Researcher: The target is a Halobacterial output domain-containing protein from Actinomycetes.

Target sequence: MDGYEDRAHLEWWANRSTCLARIPVRLRQAAVPDDRAWDAVVSAPLDSGAREDMQFLIEASPYFTLRFADDSVNEVEVERSGDGSRLRLSAVPET

Starting minibinder: NPWPYPRPPLMEALASFQRLMRKKGLTDDEMIEEFRKYAKGSEDPERDIAMFKRMLEWHRRMN

Backbone model:
Amino acid sequence: MDGYEDRAHLEWWANRSTCLARIPVRLRQAAVPDDRAWDAVVSAPLDSGAREDMQFLIEASPYFTLRFADDSVNEVEVERSGDGSRLRLSAVPET
Amino acid sequence: NPWPYPRPPLMEALASFQRLMRKKGLTDDEMIEEFRKYAKGSEDPERDIAMFKRMLEWHRRMN
Repeated sequence: MDGYEDRAHLEWWANRSTCLARIPVRLRQAAVPDDRAWDAVVSAPLDSGAREDMQFLIEASPYFTLRFADDSVNEVEVERSGDGSRLRLSAVPET
Repeated sequence: NPWPYPRPPLMEALASFQRLMRKKGLTDDEMIEEFRKYAKGSEDPERDIAMFKRMLEWHRRMN
């Protein structure tokens, strides 16, 4: 919990209207000087089925909406970090 | 906020179908039966139906 102060959700939208996953996370800005990345931990326990489903969605398409408590959003690419509930999030460049 | 990220085309199509059926008031079981009619033309109907059911379960857990 130390250093993971911001609460947010990772949302996987199949299209503009249908959300298939909303995963509560706690965020920490990544230690790397690039301000466009976060370390995240899933803040609710996931059973093995939910963990498998999350991995399936990441592999199908790793782009999630990161939604903060104030309803602001960033589009992020999600990568699993380590073995458990830890994730690395990278902001998707806007061009 | 535009959402431009491609998803697997099957999942996009199934999500759209399920949303339409929900707006018409169909239950999960009813929309599965409705989808079976369309799946008959698919190369692998059982796989498509399995994905359809999995996506319903994911949506259910969200709500």

Modeller: Every structure and binding effect discussed here is predicted by computation, and none is measured.

Researcher: What does the binder substitution S16E do to binding?

Modeller: Improvement, predicted to be large. Ser16, in the binder's first helix, hydrogen-bonds to target Asn15, whereas glutamate only grazes that residue, so the contacts don't explain the gain. This mutant becomes the template, the best design so far, on which further substitutions are made.

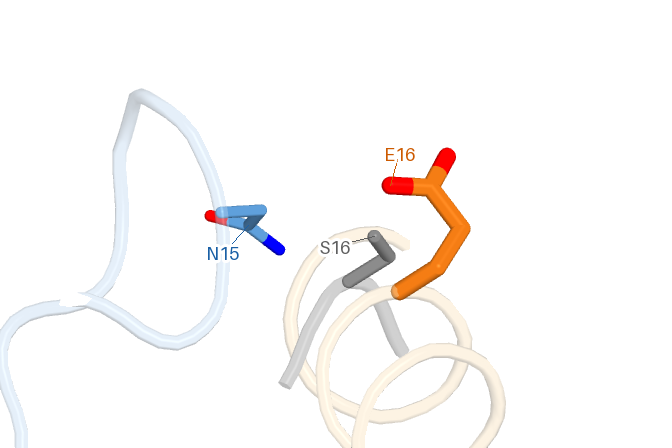
S16E beside target Asn15, with the old side chain in gray, the new one in orange and target residues in blue. Throughout, dashed lines are the polar contacts of just the one model drawn; the description keeps to bonds found in a majority of the models.

Researcher: What would you expect from Y5V and M11L together?

Modeller: Expect much weaker binding, most likely. In the template, loop residue Tyr5 lies against target Tyr63, Glu75 and Val92, while Met11 in the first helix meets target Trp12 and Phe56. The mutant has no reliable bound arrangement. Shorter, branched side chains may fit these largely aromatic surfaces poorly, but neither substitution can be blamed alone. Both are dropped.

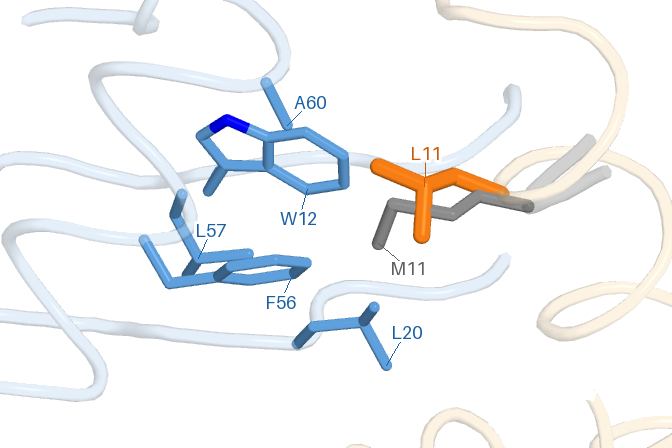
M11L with target Trp12, Leu20, Phe56, Leu57 and Ala60.

Researcher: Does the R19Q mutant retain less affinity than the template?

Modeller: No, its predicted affinity is about the same. Arg19, in the first helix, only brushes target Ser17, and glutamine makes a hydrogen bond to it. That bond may simply replace one to water. The template keeps arginine.

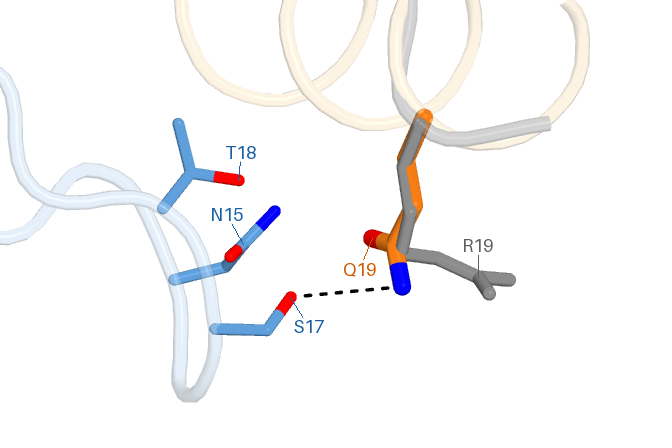
R19Q near target Asn15, Ser17 and Thr18.

Researcher: Suppose A15L were present. Would this be a poorer binder?

Modeller: Yes, a far poorer one in the prediction. The binder's Ala15, also in the first helix, lightly touches target Ala14, Asn15 and Thr18. With leucine, the binder cannot be placed with confidence. The helix probably passes too close to the target here to admit a bulky side chain, and alanine stays.

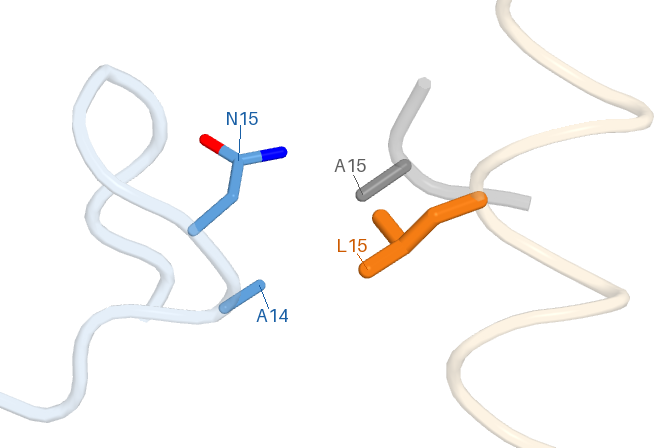
A15L beside target Ala14 and Asn15.

Researcher: How would you sum up the effect of W3Y with M55F?

Modeller: A steep decline in computed binding. Trp3 in the binder's opening loop rests on target Trp13 and Asn15, and Met55 in its third helix rests on target Leu20. No dependable complex emerges for the mutant. Tyrosine may cover too little surface, or rigid phenylalanine may not fit where methionine bends, but the effects can't be separated. Neither is kept.

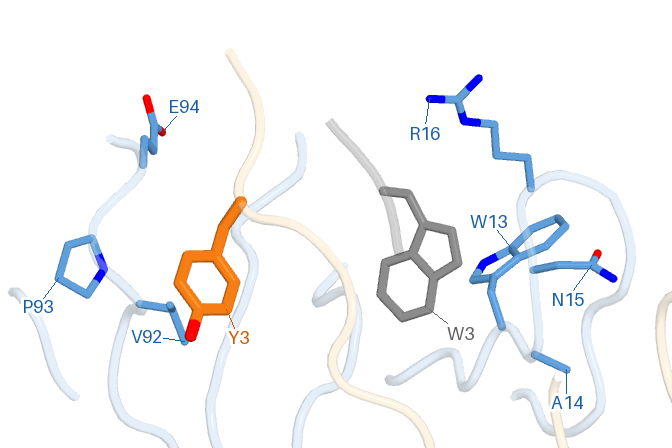
W3Y, with the mutant laid onto the earlier design's pose, near target Trp13, Ala14, Asn15 and Arg16.

Researcher: What should I expect if R7M is applied?

Modeller: Expect far weaker binding, probably. The binder's loop residue Arg7 lies against target Trp12 and Ser61, and hydrogen-bonds to Ser61 and to the backbone of target Trp13 and Tyr63. Methionine is long and flexible too, but its side chain cannot donate those bonds, which may be why the mutant finds no convincing position. Arg7 remains.

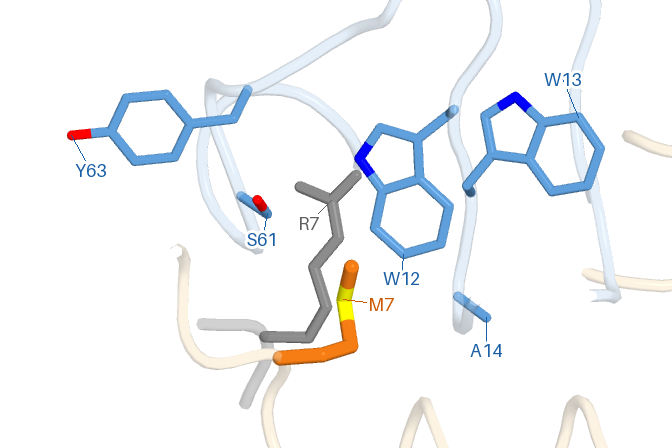
R7M among target Trp12, Trp13, Ala14, Ser61 and Tyr63.

Researcher: Does a mutant with M11W and R54A hold less affinity than the template?

Modeller: Yes, it is predicted to hold much less, and its placement becomes uncertain. Binder Met11 touches target Trp12 and Phe56, while Arg54 in the third helix forms a salt bridge with target Asp53 and leans on Phe56. Tryptophan could crowd the first site, and alanine cannot make the bridge. Either or both may matter, and the template is unchanged.

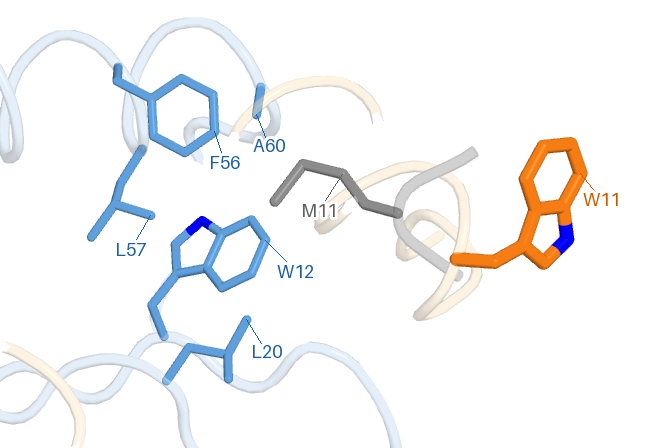
M11W with target Trp12, Leu20, Phe56, Leu57 and Ala60.

Researcher: Would R7I make it a poorer binder?

Modeller: Yes, a much poorer one as modelled. Isoleucine offers none of the side-chain hydrogen bonds that Arg7 makes to target Trp13, Ser61 and Tyr63, and no trustworthy complex forms. As with methionine, hydrophobic bulk seems an inadequate replacement, so arginine is retained.

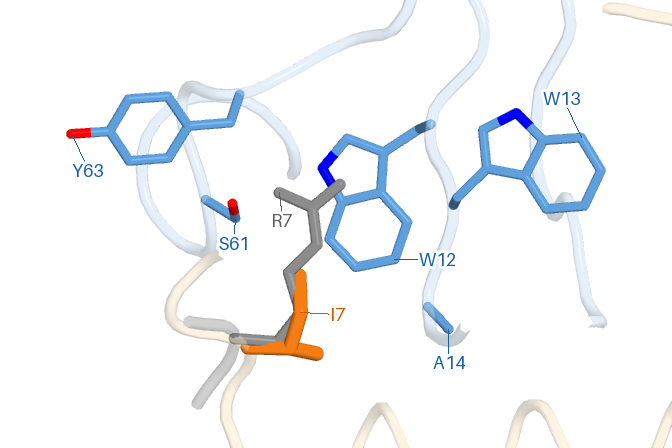
R7I among target Trp12, Trp13, Ala14, Ser61 and Tyr63.

Researcher: Give me a verdict on the binding consequence of W58I.

Modeller: Improvement, by prediction. Trp58, in the third helix, contacts target Leu20, Asp53, Phe56 and Leu57, and hydrogen-bonds to Asp53. Isoleucine gives up Leu20 and that bond but keeps the rest. Elsewhere, binder Glu12 and Ala15 gain backbone hydrogen bonds to target Asn15 and Thr18, and binder Arg19 settles against target Ser17, although binder Met62 loses its packing with target Cys19, Leu20 and Arg22. The smaller side chain may let the helices seat differently. W58I joins S16E in the template.

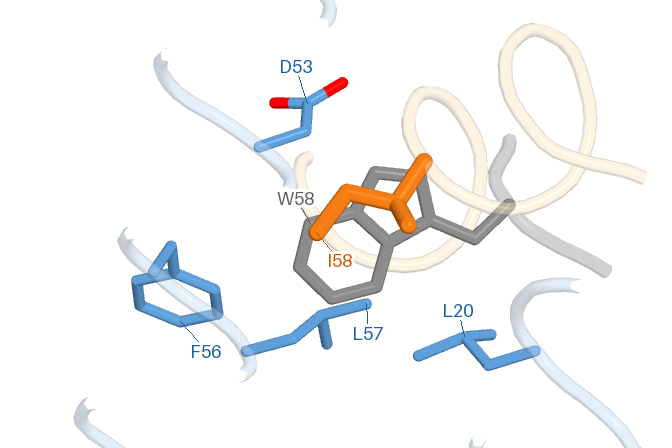
W58I with target Leu20, Asp53, Phe56 and Leu57.

Researcher: What would you expect from R54A by itself?

Modeller: Expect weaker binding, probably. Arg54's salt bridge to target Asp53 and its contact with target Phe56 both disappear, and alanine makes no lasting contact. Binder Pro4 picks up target Glu75, apparently too little to compensate. Both charge and reach seem useful at position 54, which stays arginine.

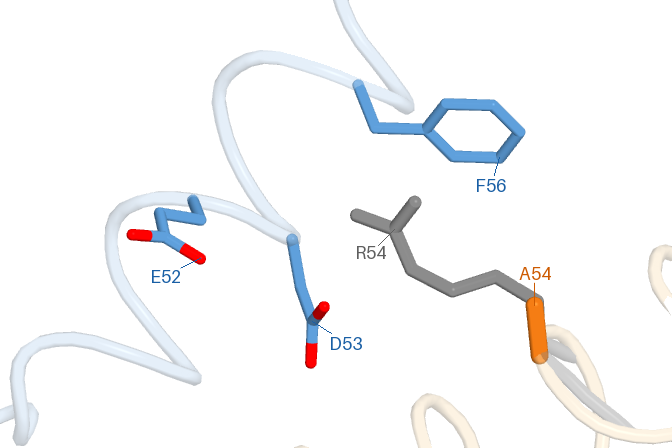
R54A near target Glu52, Asp53 and Phe56.

Researcher: Does N63W leave the binder with less affinity?

Modeller: Yes, its computed affinity is lower. Asn63, at the binder's tail, hydrogen-bonds to the backbone of target Cys19 and touches target Leu20. Tryptophan keeps both interactions and adds packing against target Cys19 and Ala21, so the contacts leave the loss unexplained. Asn63 stays.

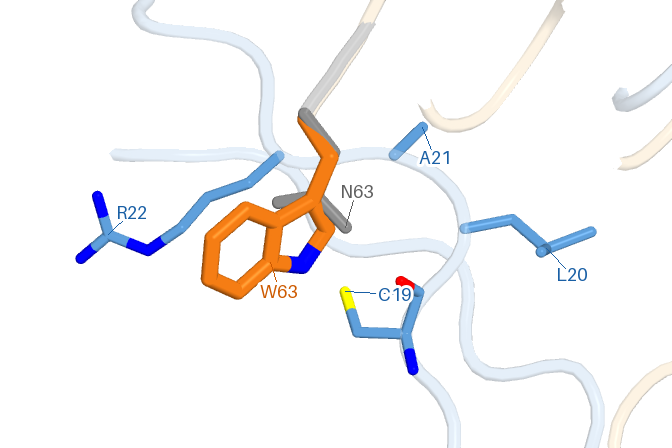
N63W alongside target Cys19, Leu20, Ala21 and Arg22.

Researcher: Suppose the binder carried M11D. Would it bind more poorly?

Modeller: Yes, far more poorly, the prediction says. Met11 sits against target Trp12, and with aspartate there is no well-defined complex. Burying a short, charged side chain beside an aromatic ring would cost it favorable contacts with water, a likely cause of the loss. Methionine is kept.

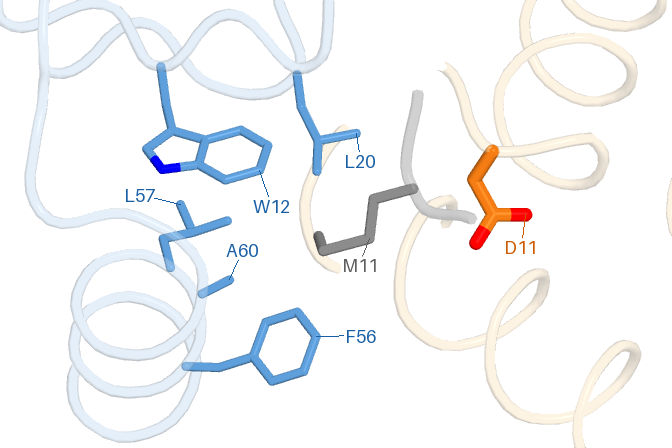
M11D with target Trp12, Leu20, Phe56, Leu57 and Ala60.

Researcher: What comes of Y5F together with M62L?

Modeller: Improvement in modelled binding. Binder Phe5 loses tyrosine's hydrogen bonds to target Thr65 and Glu75, but still lies on target Tyr63 and Glu75 and adds Phe64. At the end of the third helix, Leu62 trades methionine's contacts with target Ile23 and Met54 for Ala50. It keeps target Ala21 and Asp53, and a backbone-to-backbone hydrogen bond with target Arg22. Either site may gain a better nonpolar fit, though neither can take the credit alone. Both substitutions enter the template.

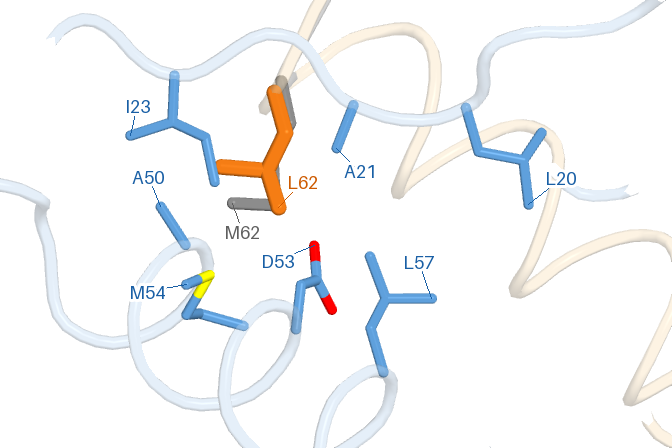
M62L among target Ala21, Ile23, Ala50, Asp53 and Met54.

Researcher: What would you expect if L62E were applied?

Modeller: Expect much weaker binding, most likely. Glutamate keeps the backbone bond to target Arg22 and the contacts with target Ala21 and Asp53, but loses Ala50 and puts a negative charge near Asp53. Binder Asn63 also stops packing against target Leu20. Charge repulsion plausibly outweighs the new contacts of binder Met11 and Ile58 with target Ala60 and Leu20. Leucine stays.

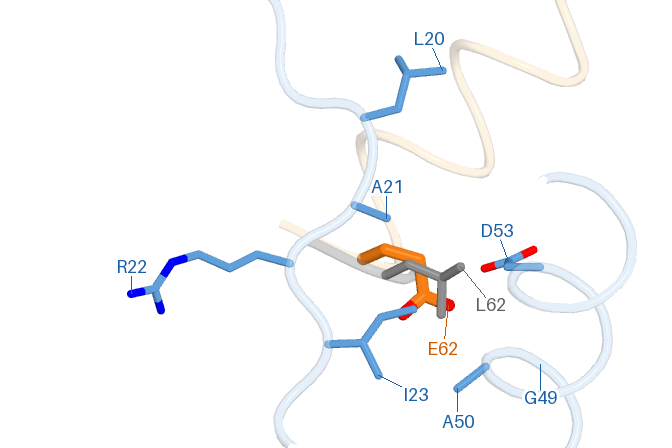
L62E near target Ala21, Arg22, Ala50 and Asp53.

Researcher: Does the mutant with E12D and M51F retain less affinity than the template?

Modeller: Yes, it is predicted to retain less. In the first helix, Asp12 keeps glutamate's backbone hydrogen bond to target Asn15 and adds another bond to it. In the third, Phe51 meets target Phe56 as methionine does. These contacts reveal neither the cause nor the substitution responsible, and both are left out.

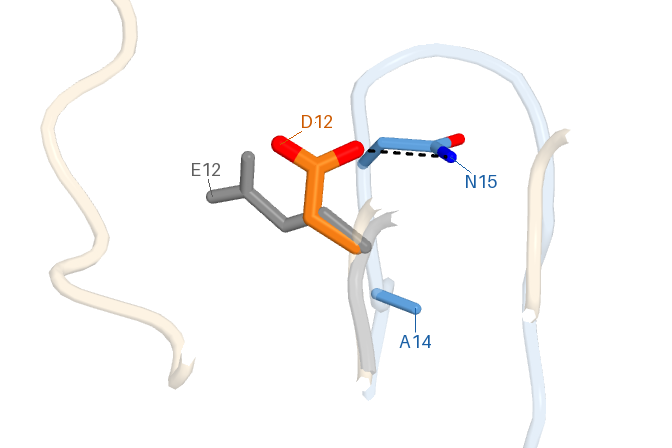
E12D beside target Ala14 and Asn15.

Researcher: Suppose R7I and R61L were both present. Would the binder be poorer?

Modeller: Yes, poorer in the prediction, although on this template a binder with Ile7 does find a bound position. Ile7 touches target Trp12 and Ala14 but loses all of arginine's hydrogen bonds. In the third helix, Arg61 lies on target Gly49 and Ala50 and forms a salt bridge with Asp53, which leucine scarcely reaches.

Binder Glu12 and Ala15 also lose their backbone bonds to the target, and binder Glu57 comes near the like-charged Asp53. Binder Met11 gains target Ala60, and binder Glu16 bonds to target Asn15. The lost polar interactions probably dominate, though each substitution's share is unknown. Neither is carried forward.

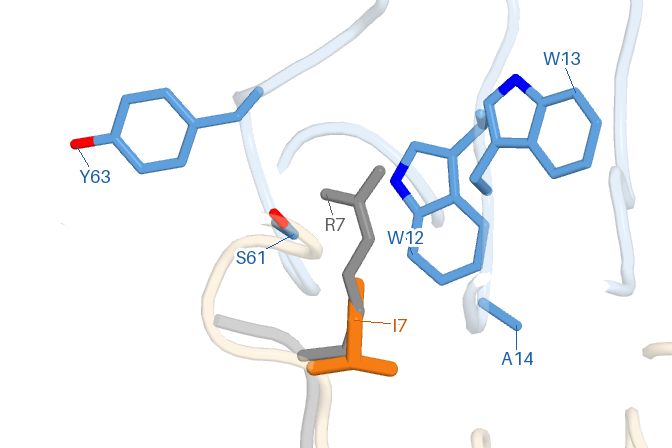
R7I with target Trp12, Trp13, Ala14, Ser61 and Tyr63.

Researcher: Which design is best overall?

Modeller: The one carrying Y5F, S16E, W58I and M62L. It is predicted to bind far better than the start, with a confidently modelled interface.

Final sequence: NPWPFPRPPLMEALAEFQRLMRKKGLTDDEMIEEFRKYAKGSEDPERDIAMFKRMLEIHRRLN

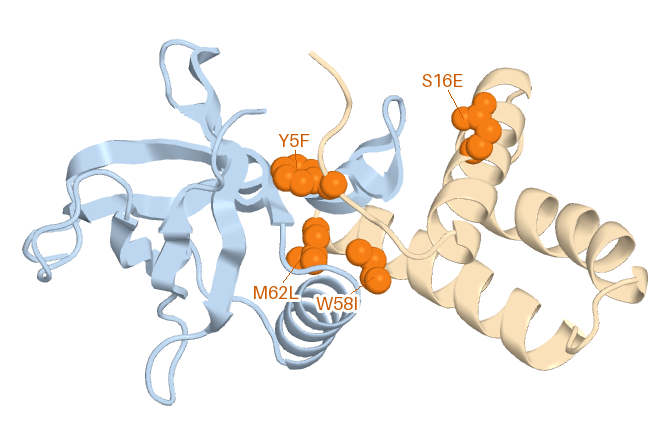
The whole final complex, with the target in pale blue, the binder in pale orange and side chains that differ from the start as orange spheres.

Researcher: What does this target want from a binder?

Modeller: In the binder's opening loop, the predictions favor Arg7, whose hydrogen bonds reach target Ser61 and the nearby backbone. Trp3 and Phe5 lay aromatic rings against target Trp13 and Tyr63, though neither position is varied alone. In the first helix, they favor nonpolar Met11 against target Trp12, a small residue at 15 and, for unclear reasons, glutamate over serine at 16. Position 19 accepts arginine or glutamine.

In the third helix, they favor arginines at 54 and 61 around target Asp53, with more direct evidence for 54. Medium-sized hydrophobic residues suit 58, against target Phe56 and Leu57, and 62, against target Ala21 and Ala50.

They disfavor hydrophobic replacements for Arg7, added bulk at 15 or 63, and negative charge at 11 or 62.